# Nanobody replacements against a DUF6894 protein

The target is a DUF6894 domain-containing protein from Nitrobacteraceae.

Target sequence: MPRYYFDLIDGKTVPDVAGQLLRDTGVAIRVADKLARDIYKIRPELRDKDYAISVRDEAGDEVHRADVAASDAMHERD

Starting nanobody binder, numbered sequentially along the chain: QVQLQESGGGLVQAGGSLRLSCAASGSFEGVTSWTWYRQAPGKQREWVATMDFFGGTKYASSVEGRFTLSRDNAKNTVYLQMNSLKPEDTAVYYCNLDTDDDDYWGQGTQVTVSS

Here is the predicted structure of the unmutated complex.
């Protein structure tokens, strides 16, 4: 199983040191998008900032990025 | 398959403290967040607190300042420290683990706060 890392970034990096073993990059993309939505919901002070979730593979390459501000607030209401 | 086990509930006097634990075991993928809920008899289930993947927390207004979430990643365990307990905190407390696909629930642990 490949390992993926999910870093929270904006000027600072909150690195995911442990990572997660995920079946494939498709799962990693879904995780990253959900993490961005969770931050959007839990941390409303961050909604208008440049925070993003950067997905790294084991080689250290970014394979996906989910912007917190781009979470789909137009189609989802709490 | 994921198994969640809550523990740490019990009987405590008003003003007291308890620490709940939620330990995850088994095979799980795509973990995104941990949430505590509670349900008193005859009432709807109430959201208590959520911790996201990065350790960010949010609390229901009824518990903010009294309850604190923390996590031990090495043990796959989330804790809810409950201080300054009130009789209205009496409920069964449930842990929920969310993932990219499904969420998972524990069986709950009873917290009873007497005056």
């Amino acid at each position: 199983m490949p390992r993926y890392y999910f870093d929270l970034i904006d000027g600072k990096t909150v690195p995911d040191v442990a990572g997660q073993l995920l079946r494939d990059t498709g799962v990693a993309i879904r995780v990253a998008d959900k993490l961005a939505r969770d931050i959007y919901k839990i941390r409303p002070e961050l909604r208008d900032k440049d925070y993003a979730i950067s997905v790294r593979d084991e080689a250290g390459d970014e394979v996906h990025r989910a912007d917190v501000a781009a979470s789909d607030a137009m189609h989802e209401r709490d | 398959q994921v198994q969640l086990q809550e523990s740490g509930g019990g009987l405590v006097q008003a003003g007291g403290s308890l620490r709940l634990s939620c330990a995850a075991s088994g095979s799980f993928e795509g973990v995104t967040s941990w949430t505590w809920y509670r349900q008193a008899p005859g009432k709807q289930r109430e959201w208590v607190a959520t911790m996201d993947f990065f350790g960010g927390t949010k609390y229901a207004s009824s518990v903010e300042g009294r309850f604190t979430l923390s996590r031990d990643n090495a043990k796959n365990t989330v804790y809810l420290q409950m201080n300054s307990l009130k009789p209205e905190d009496t409920a069964v407390y449930y842990c929920n683990l969310d993932t990219d696909d499904d969420d998972y629930w524990g069986q709950g642990t009873q917290v009873t706060v007497s005056s």

All structures and effects here are computed predictions, and none has been confirmed by experiment.

## Trial 1: Thr32 to Ile

What happens when the binder's Thr32, in CDR1, becomes Ile?

Prediction: Predicted affinity is about the same, so the starting design remains the running best. Thr32 lies against Val31, Lys34 and Leu35 on a target helix. Ile, similarly branched but nonpolar, keeps these contacts and reaches the target's Asp38, with no evident benefit.

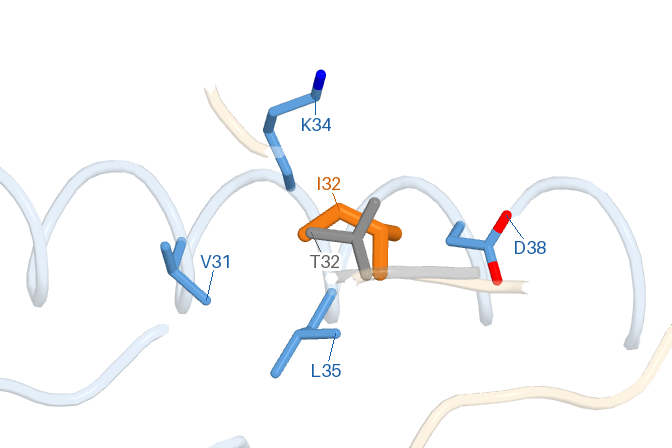
Thr32 to Ile beside target Val31, Lys34, Leu35 and Asp38, with the old side chain gray, the new one orange and target residues blue. Each close-up shows one of several predicted models, with close polar atoms joined by dashes; only those that persist from model to model count as bonds in the text.

## Trial 2: Val31 to Tyr, Phe53 to Trp

How does the binder fare with Tyr for Val31 in CDR1 and Trp for Phe53 in CDR2?

Prediction: It is predicted to bind worse, with no reliable placement on the target. Binder Val31 makes a backbone hydrogen bond to the target's Gln20, while Phe53 nestles among target Phe6, Asp16, Gln20 and Leu35. Trp may be too bulky there, but this trial cannot separate the replacements.

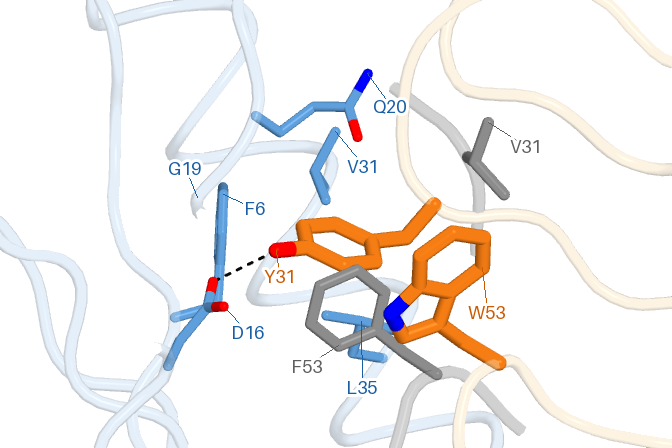
Phe53 to Trp and Val31 to Tyr, near target Phe6, Asp16, Gln20 and Leu35.

## Trial 3: Thr32 to Trp

What is the effect of replacing the binder's Thr32 with Trp?

Prediction: The predicted effect is negative, and the binding mode becomes uncertain. Since Ile is tolerated against the target's Val31, Lys34 and Leu35, the likely difficulty is size: a double ring may not fit against this helix.

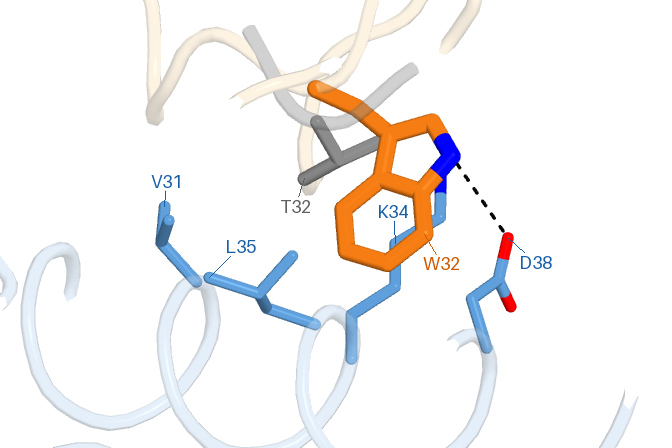
Thr32 to Trp beside target Val31, Lys34, Leu35 and Asp38.

## Trial 4: Asp52 to Arg, Phe53 to Ser, Asp98 to Glu

What follows when binder Asp52 becomes Arg, Phe53 becomes Ser and Asp98, in CDR3, becomes Glu?

Prediction: The variant scores below the running best and has no dependable pose. Originally, Asp52 touches target Ile42, Phe53 covers target Phe6 and Leu35, and Asp98 forms a salt bridge with target Lys34. Reversing a charge, removing a ring or lengthening the acid could each contribute.

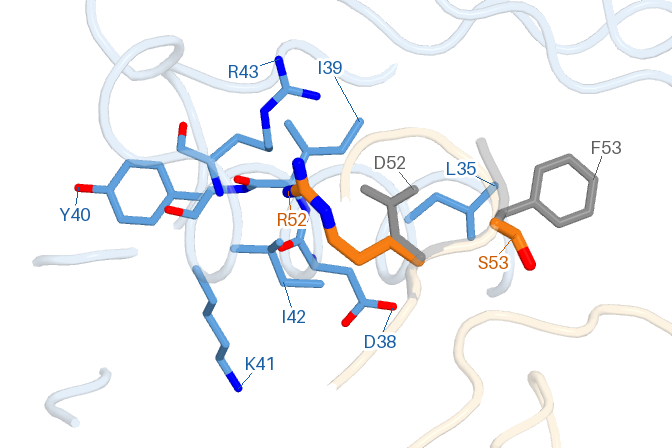
Asp52 to Arg and Phe53 to Ser, overlaid on the earlier pose near target Leu35, Ile39, Ile42 and Arg43.

## Trial 5: Glu29 to Tyr, Val31 to Asn

How does the binder respond to Tyr for Glu29 and Asn for Val31, both in CDR1?

Prediction: Predicted affinity is lower, and no convincing complex emerges. Glu29 rests on the target's Leu22, Arg23 and Val27, engaging Arg23 through both its charge and its backbone. Tyr cannot make that salt bridge, a plausible cost, though Asn31 might also disturb the binder's backbone bond to target Gln20.

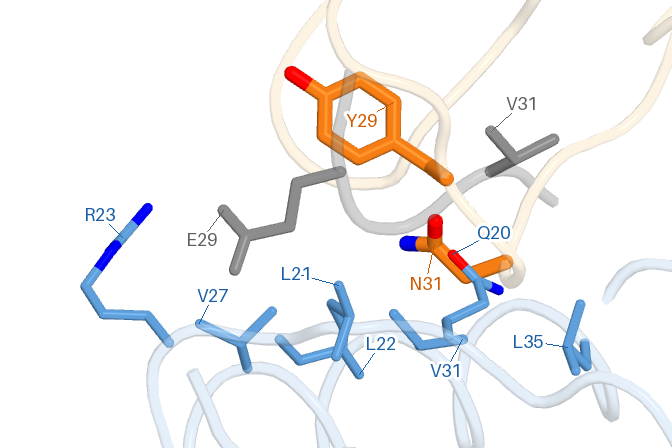
Glu29 to Tyr and Val31 to Asn, overlaid on the earlier pose near target Gln20, Leu22, Arg23 and Val27.

## Trial 6: Phe54 to Trp, Thr57 to Trp, Asp98 to Leu

What happens with Trp replacing both Phe54 and Thr57 in the binder's CDR2, and Leu replacing Asp98?

Prediction: This design is predicted to bind worse and cannot be placed with confidence. Phe54 occupies a hydrophobic patch including target Phe6, Leu8, Leu35, Ile39 and Ile53, which Trp might overfill. Leu98 cannot pair with target Lys34, and Thr57 has no consistent contact to lose. The cause is unresolved.

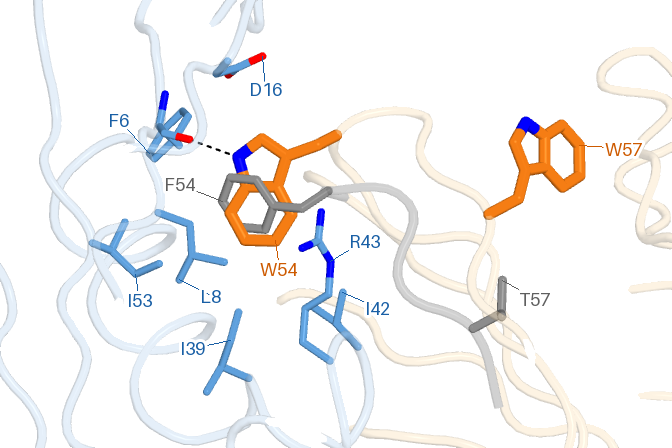
Phe54 to Trp and Thr57 to Trp, near target Phe6, Leu8, Ile39 and Ile53.

## Trial 7: Gly56 to Val, Thr99 to Ile, Asp100 to Asn

What is the effect of changing binder Gly56 to Val, Thr99 to Ile and Asp100 to Asn?

Prediction: The combination scores below the running best, leaving the pose uncertain. Gly56 grazes the target's Arg43, Thr99 makes a backbone hydrogen bond to target Lys34, and Asp100 forms a salt bridge with target Arg30. Val might strain CDR2 where glycine gives flexibility, but the CDR3 replacements could equally be responsible.

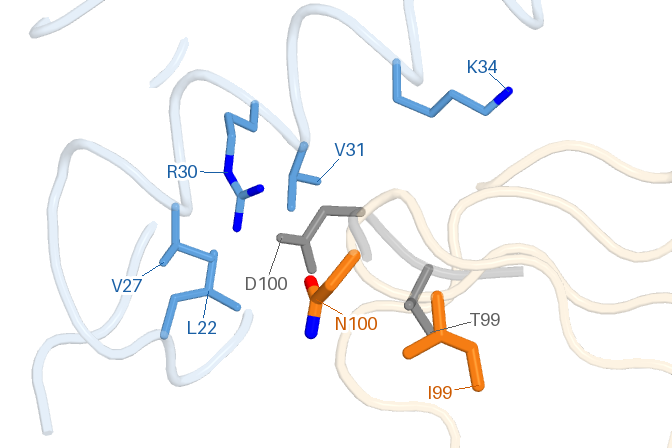
Asp100 to Asn and Thr99 to Ile, near target Arg30, Val31 and Lys34.

## Trial 8: Asp52 to Thr, Phe54 to Gly

How does the binder fare with Thr for Asp52 and Gly for Phe54?

Prediction: The predicted effect is negative, with no trustworthy pose. Gly removes the ring that covers the target's Leu8, Leu35, Ile39 and Ile53. That seems a greater loss than altering Asp52's contact with target Ile42, although neither replacement is tested alone.

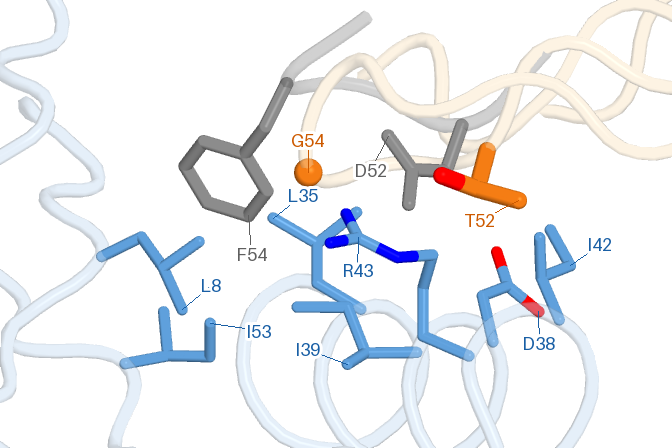
Phe54 to Gly and Asp52 to Thr, overlaid on the earlier pose near target Leu8, Ile39, Ile42 and Ile53.

## Trial 9: Val31 to Tyr, Thr32 to Ile

What follows when binder Val31 becomes Tyr and Thr32 becomes Ile?

Prediction: Predicted affinity is far higher, and both replacements enter the running best. Tyr31 keeps the backbone bond to target Gln20, and Ile32 extends its helix contact to target Asp38. Binder Asp100 takes over the salt bridge to target Lys34 from Asp98, Asp52 meets target Ile39, and Gly30 loses its bond to Gln20.

Ile32 alone changes little, so Tyr31 probably matters, perhaps in combination with it, though its contacts do not show why. This also makes Trp53 the likelier problem in trial 2.

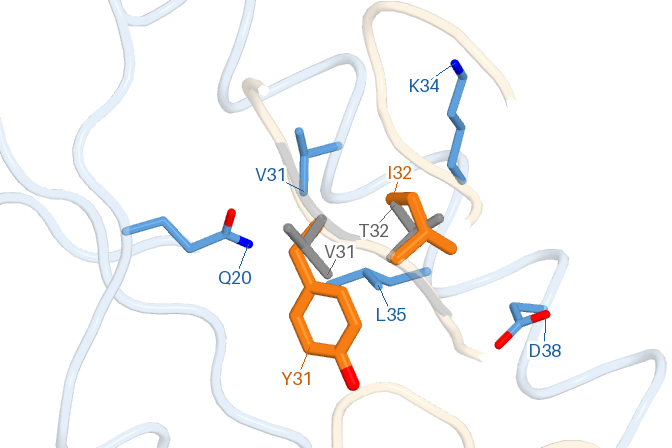
Thr32 to Ile and Val31 to Tyr, beside target Gln20, Val31, Lys34, Leu35 and Asp38.

## Trial 10: Ser33 to Glu, Asp52 to Tyr, Asp100 to Asn

What happens when binder Ser33 becomes Glu, Asp52 becomes Tyr and Asp100 becomes Asn?

Prediction: The variant is predicted to bind far worse, and its position is unreliable. Ser33 brushes the target's Asp38, which could repel Glu. Tyr52 adds bulk where Asp meets target Ile39, and Asn100 cannot keep the salt bridges to target Arg30 and Lys34. No single replacement can be blamed.

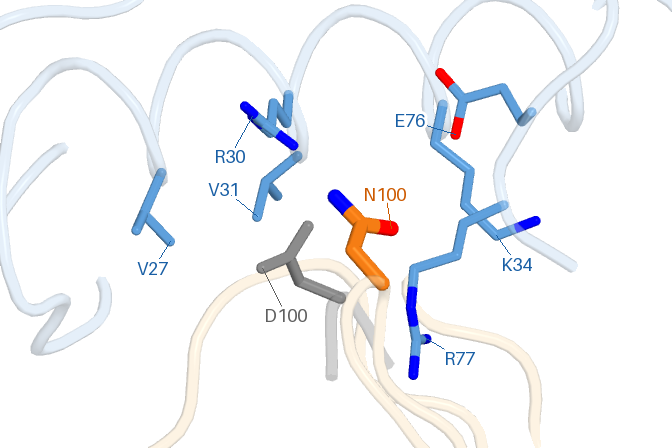
Asp100 to Asn near target Val27, Arg30, Val31 and Lys34.

## Trial 11: Ser33 to Lys, Asp52 to Ala, Gly56 to Arg

How does the binder respond to Lys for Ser33, Ala for Asp52 and Arg for Gly56?

Prediction: It scores far below the running best, without a credible pose. Lys33 could in principle pair with target Asp38. However, adding Arg56 near target Arg43 while removing the acid at 52 makes CDR2 more positive, which may be unfavorable. The individual effects remain unknown.

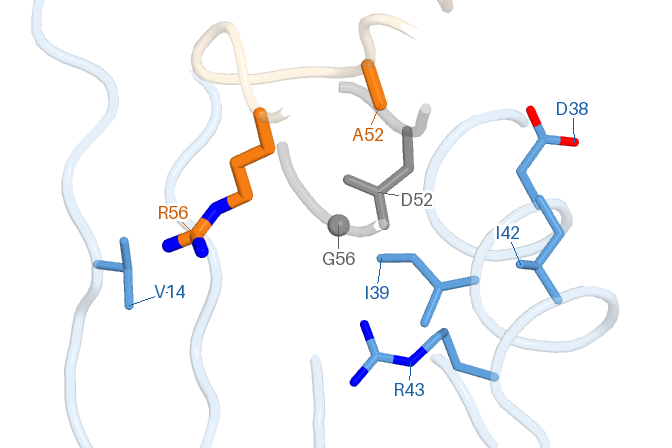
Asp52 to Ala and Gly56 to Arg, near target Asp38, Ile39, Ile42 and Arg43.

## Trial 12: Glu29 to Phe

What is the effect of replacing the binder's Glu29 with Phe?

Prediction: The predicted effect is strongly negative. The salt bridge and hydrogen bond to target Arg23 disappear, and Phe only skims target Gln20, Leu22, Arg23 and Val27. The binder shifts, losing contacts with target Asp38, Ile39 and Ile42. Glu29 therefore appears to anchor the pose, consistent with the Tyr variant in trial 5.

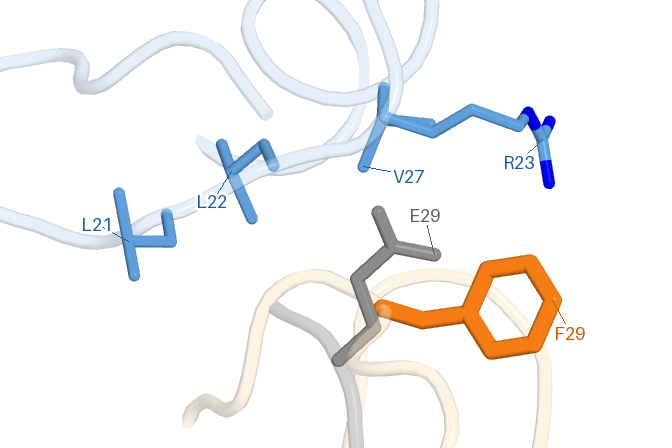
Glu29 to Phe beside target Leu22, Arg23 and Val27.

## Trial 13: Asp100 to Val

What happens when the binder's Asp100 becomes Val?

Prediction: The design is predicted to bind better, and Val100 joins the running best. Val gives up Asp's salt bridges and backbone hydrogen bond but still lies against target Arg30 and Val31. Neighboring binder acids step in, Asp98 pairing with target Lys34 and Asp101 with Arg30. Val probably suits the nonpolar surface of target Val31 while the charge pairing survives around it.

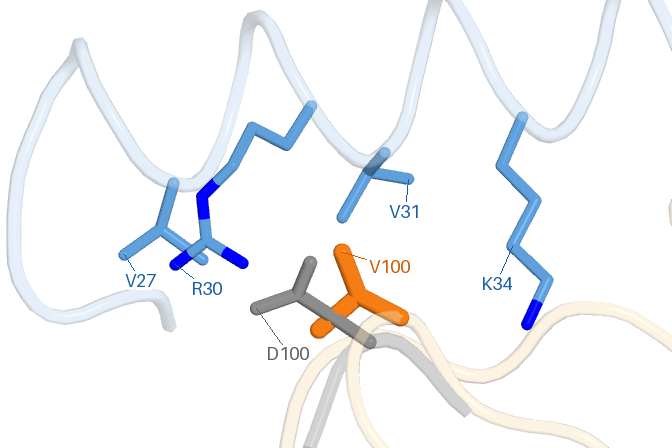
Asp100 to Val beside target Val27, Arg30, Val31 and Lys34.

## Trial 14: Phe28 to Ile, Phe53 to Tyr, Lys58 to Leu

How does the binder fare with Ile for Phe28, Tyr for Phe53 and Leu for Lys58?

Prediction: Predicted affinity is higher, and all three replacements are carried forward. Tyr53 stays against target Phe6 and Leu35 and adds a hydrogen bond to target Asp16. Leu58 gives target Ile42 a nonpolar partner, while position 28 makes no lasting contact before or after. Contacts with target Val27 and Asp38 loosen, and binder Asp52 leaves target Ile39 and pairs with Arg43. The gain belongs to the set.

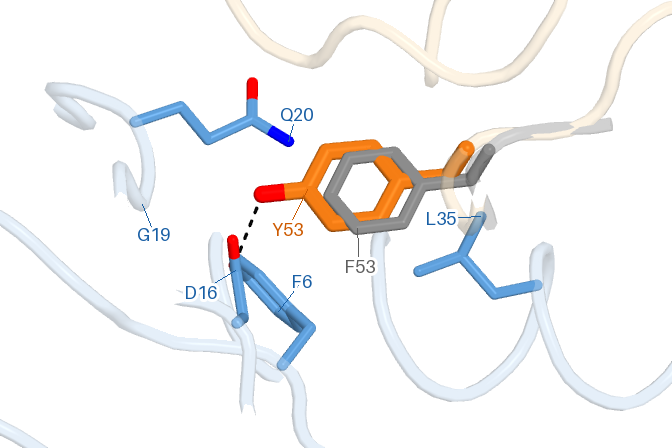
Phe53 to Tyr beside target Phe6, Asp16, Gln20 and Leu35.

## Trial 15: Tyr53 to Phe, Leu58 to Lys, Val100 to Ala

What follows when binder Tyr53 becomes Phe, Leu58 becomes Lys and Val100 becomes Ala?

Prediction: This variant scores far below the running best. Phe53 keeps the ring contacts but loses the hydrogen bond to target Asp16. Lys58 puts a charge back against target Ile42, and Ala100 touches target Val31 but no longer Arg30. These losses may add up, outweighing a regained backbone bond from binder Thr99 to target Lys34.

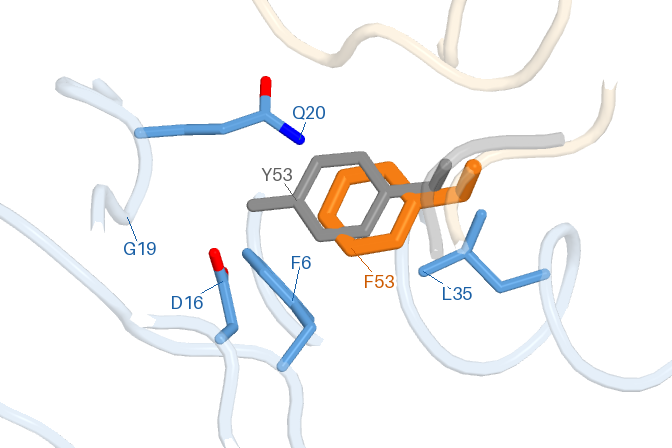
Tyr53 to Phe beside target Phe6, Asp16, Gln20 and Leu35.

## Trial 16: Asp52 to Ala, Tyr53 to Ser, Val100 to Ile

What is the effect of changing binder Asp52 to Ala, Tyr53 to Ser and Val100 to Ile?

Prediction: Predicted affinity is far lower. Ala52 forfeits the salt bridge to target Arg43. Ser53 loses target Phe6 and the hydrogen bond to Asp16, making only glancing contacts. Ile100 retains Val's contacts with target Arg30 and Val31, so the CDR2 replacements are the likelier cause.

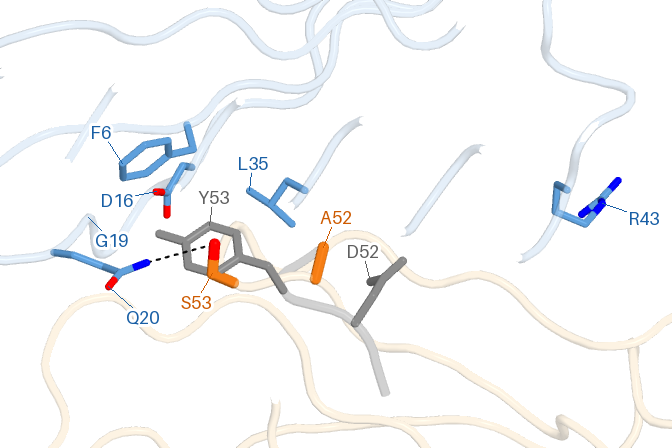
Tyr53 to Ser and Asp52 to Ala, near target Phe6, Asp16, Leu35 and Arg43.

## Trial 17: Tyr53 to His

What happens when the binder's Tyr53 becomes His?

Prediction: The design is predicted to bind worse. His still touches target Phe6 and Leu35 and hydrogen-bonds to Asp16, even adding a bond to Gln20. Hydrogen bonding alone is apparently insufficient, and the smaller, more polar ring may cover this partly hydrophobic site less well.

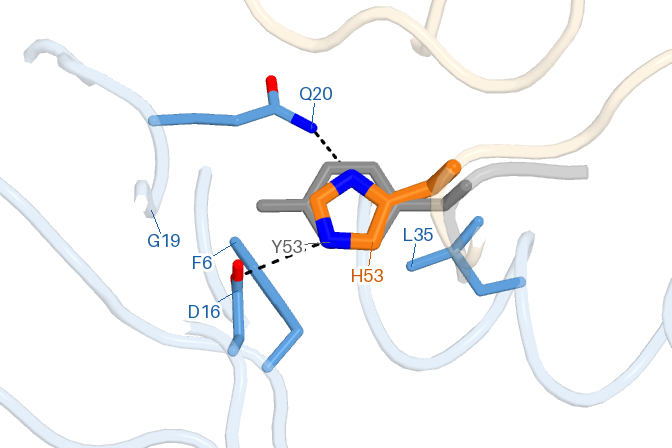
Tyr53 to His beside target Phe6, Asp16, Gln20 and Leu35.

## The overall best design

The design from trial 14 is the overall best, carrying Ile28, Tyr31, Ile32, Tyr53, Leu58 and Val100. It has a confidently modelled interface and is predicted to bind far better than the start.

Final sequence: QVQLQESGGGLVQAGGSLRLSCAASGSIEGYISWTWYRQAPGKQREWVATMDYFGGTLYASSVEGRFTLSRDNAKNTVYLQMNSLKPEDTAVYYCNLDTVDDDYWGQGTQVTVSS

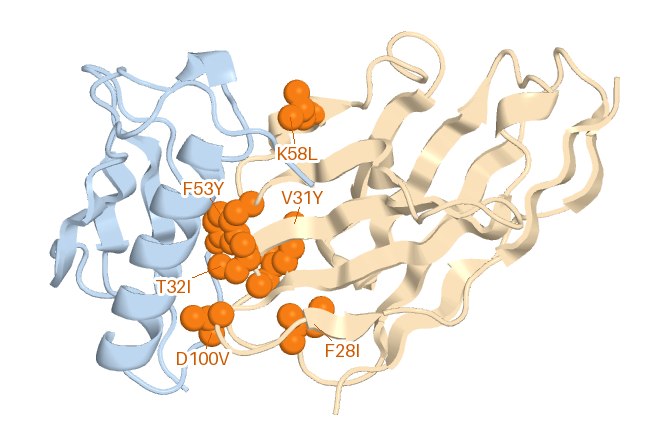
The whole final complex, with the target pale blue, the binder pale orange and side chains that differ from the start as orange spheres.

## What this target wants from a binder

The predictions favor an aromatic center in the binder's CDR2: Tyr53 against target Phe6 and Leu35, hydrogen-bonded to Asp16, and Phe54 against target Leu8, Ile39 and Ile53. Around it they favor medium-sized nonpolar side chains, with Val100 on target Arg30 and Val31, Ile32 on the same helix and Leu58 on target Ile42. Of these three, only Val100 shows a benefit in isolation. Binder Tyr31, whose backbone bonds to target Gln20, is favored together with Ile32.

The target's positive charges are met by binder acids: Glu29 with Arg23, Asp52 with Arg43, Asp98 with Lys34 and Asp101 with Arg30. The evidence is firmest for keeping Glu29.

Single replacements argue against Phe at binder position 29, Trp at 32 and His at 53. Less directly, combined replacements argue against Trp or very small residues at 53 and 54, removing the acid at 52, adding charge at 33 and replacing Gly56.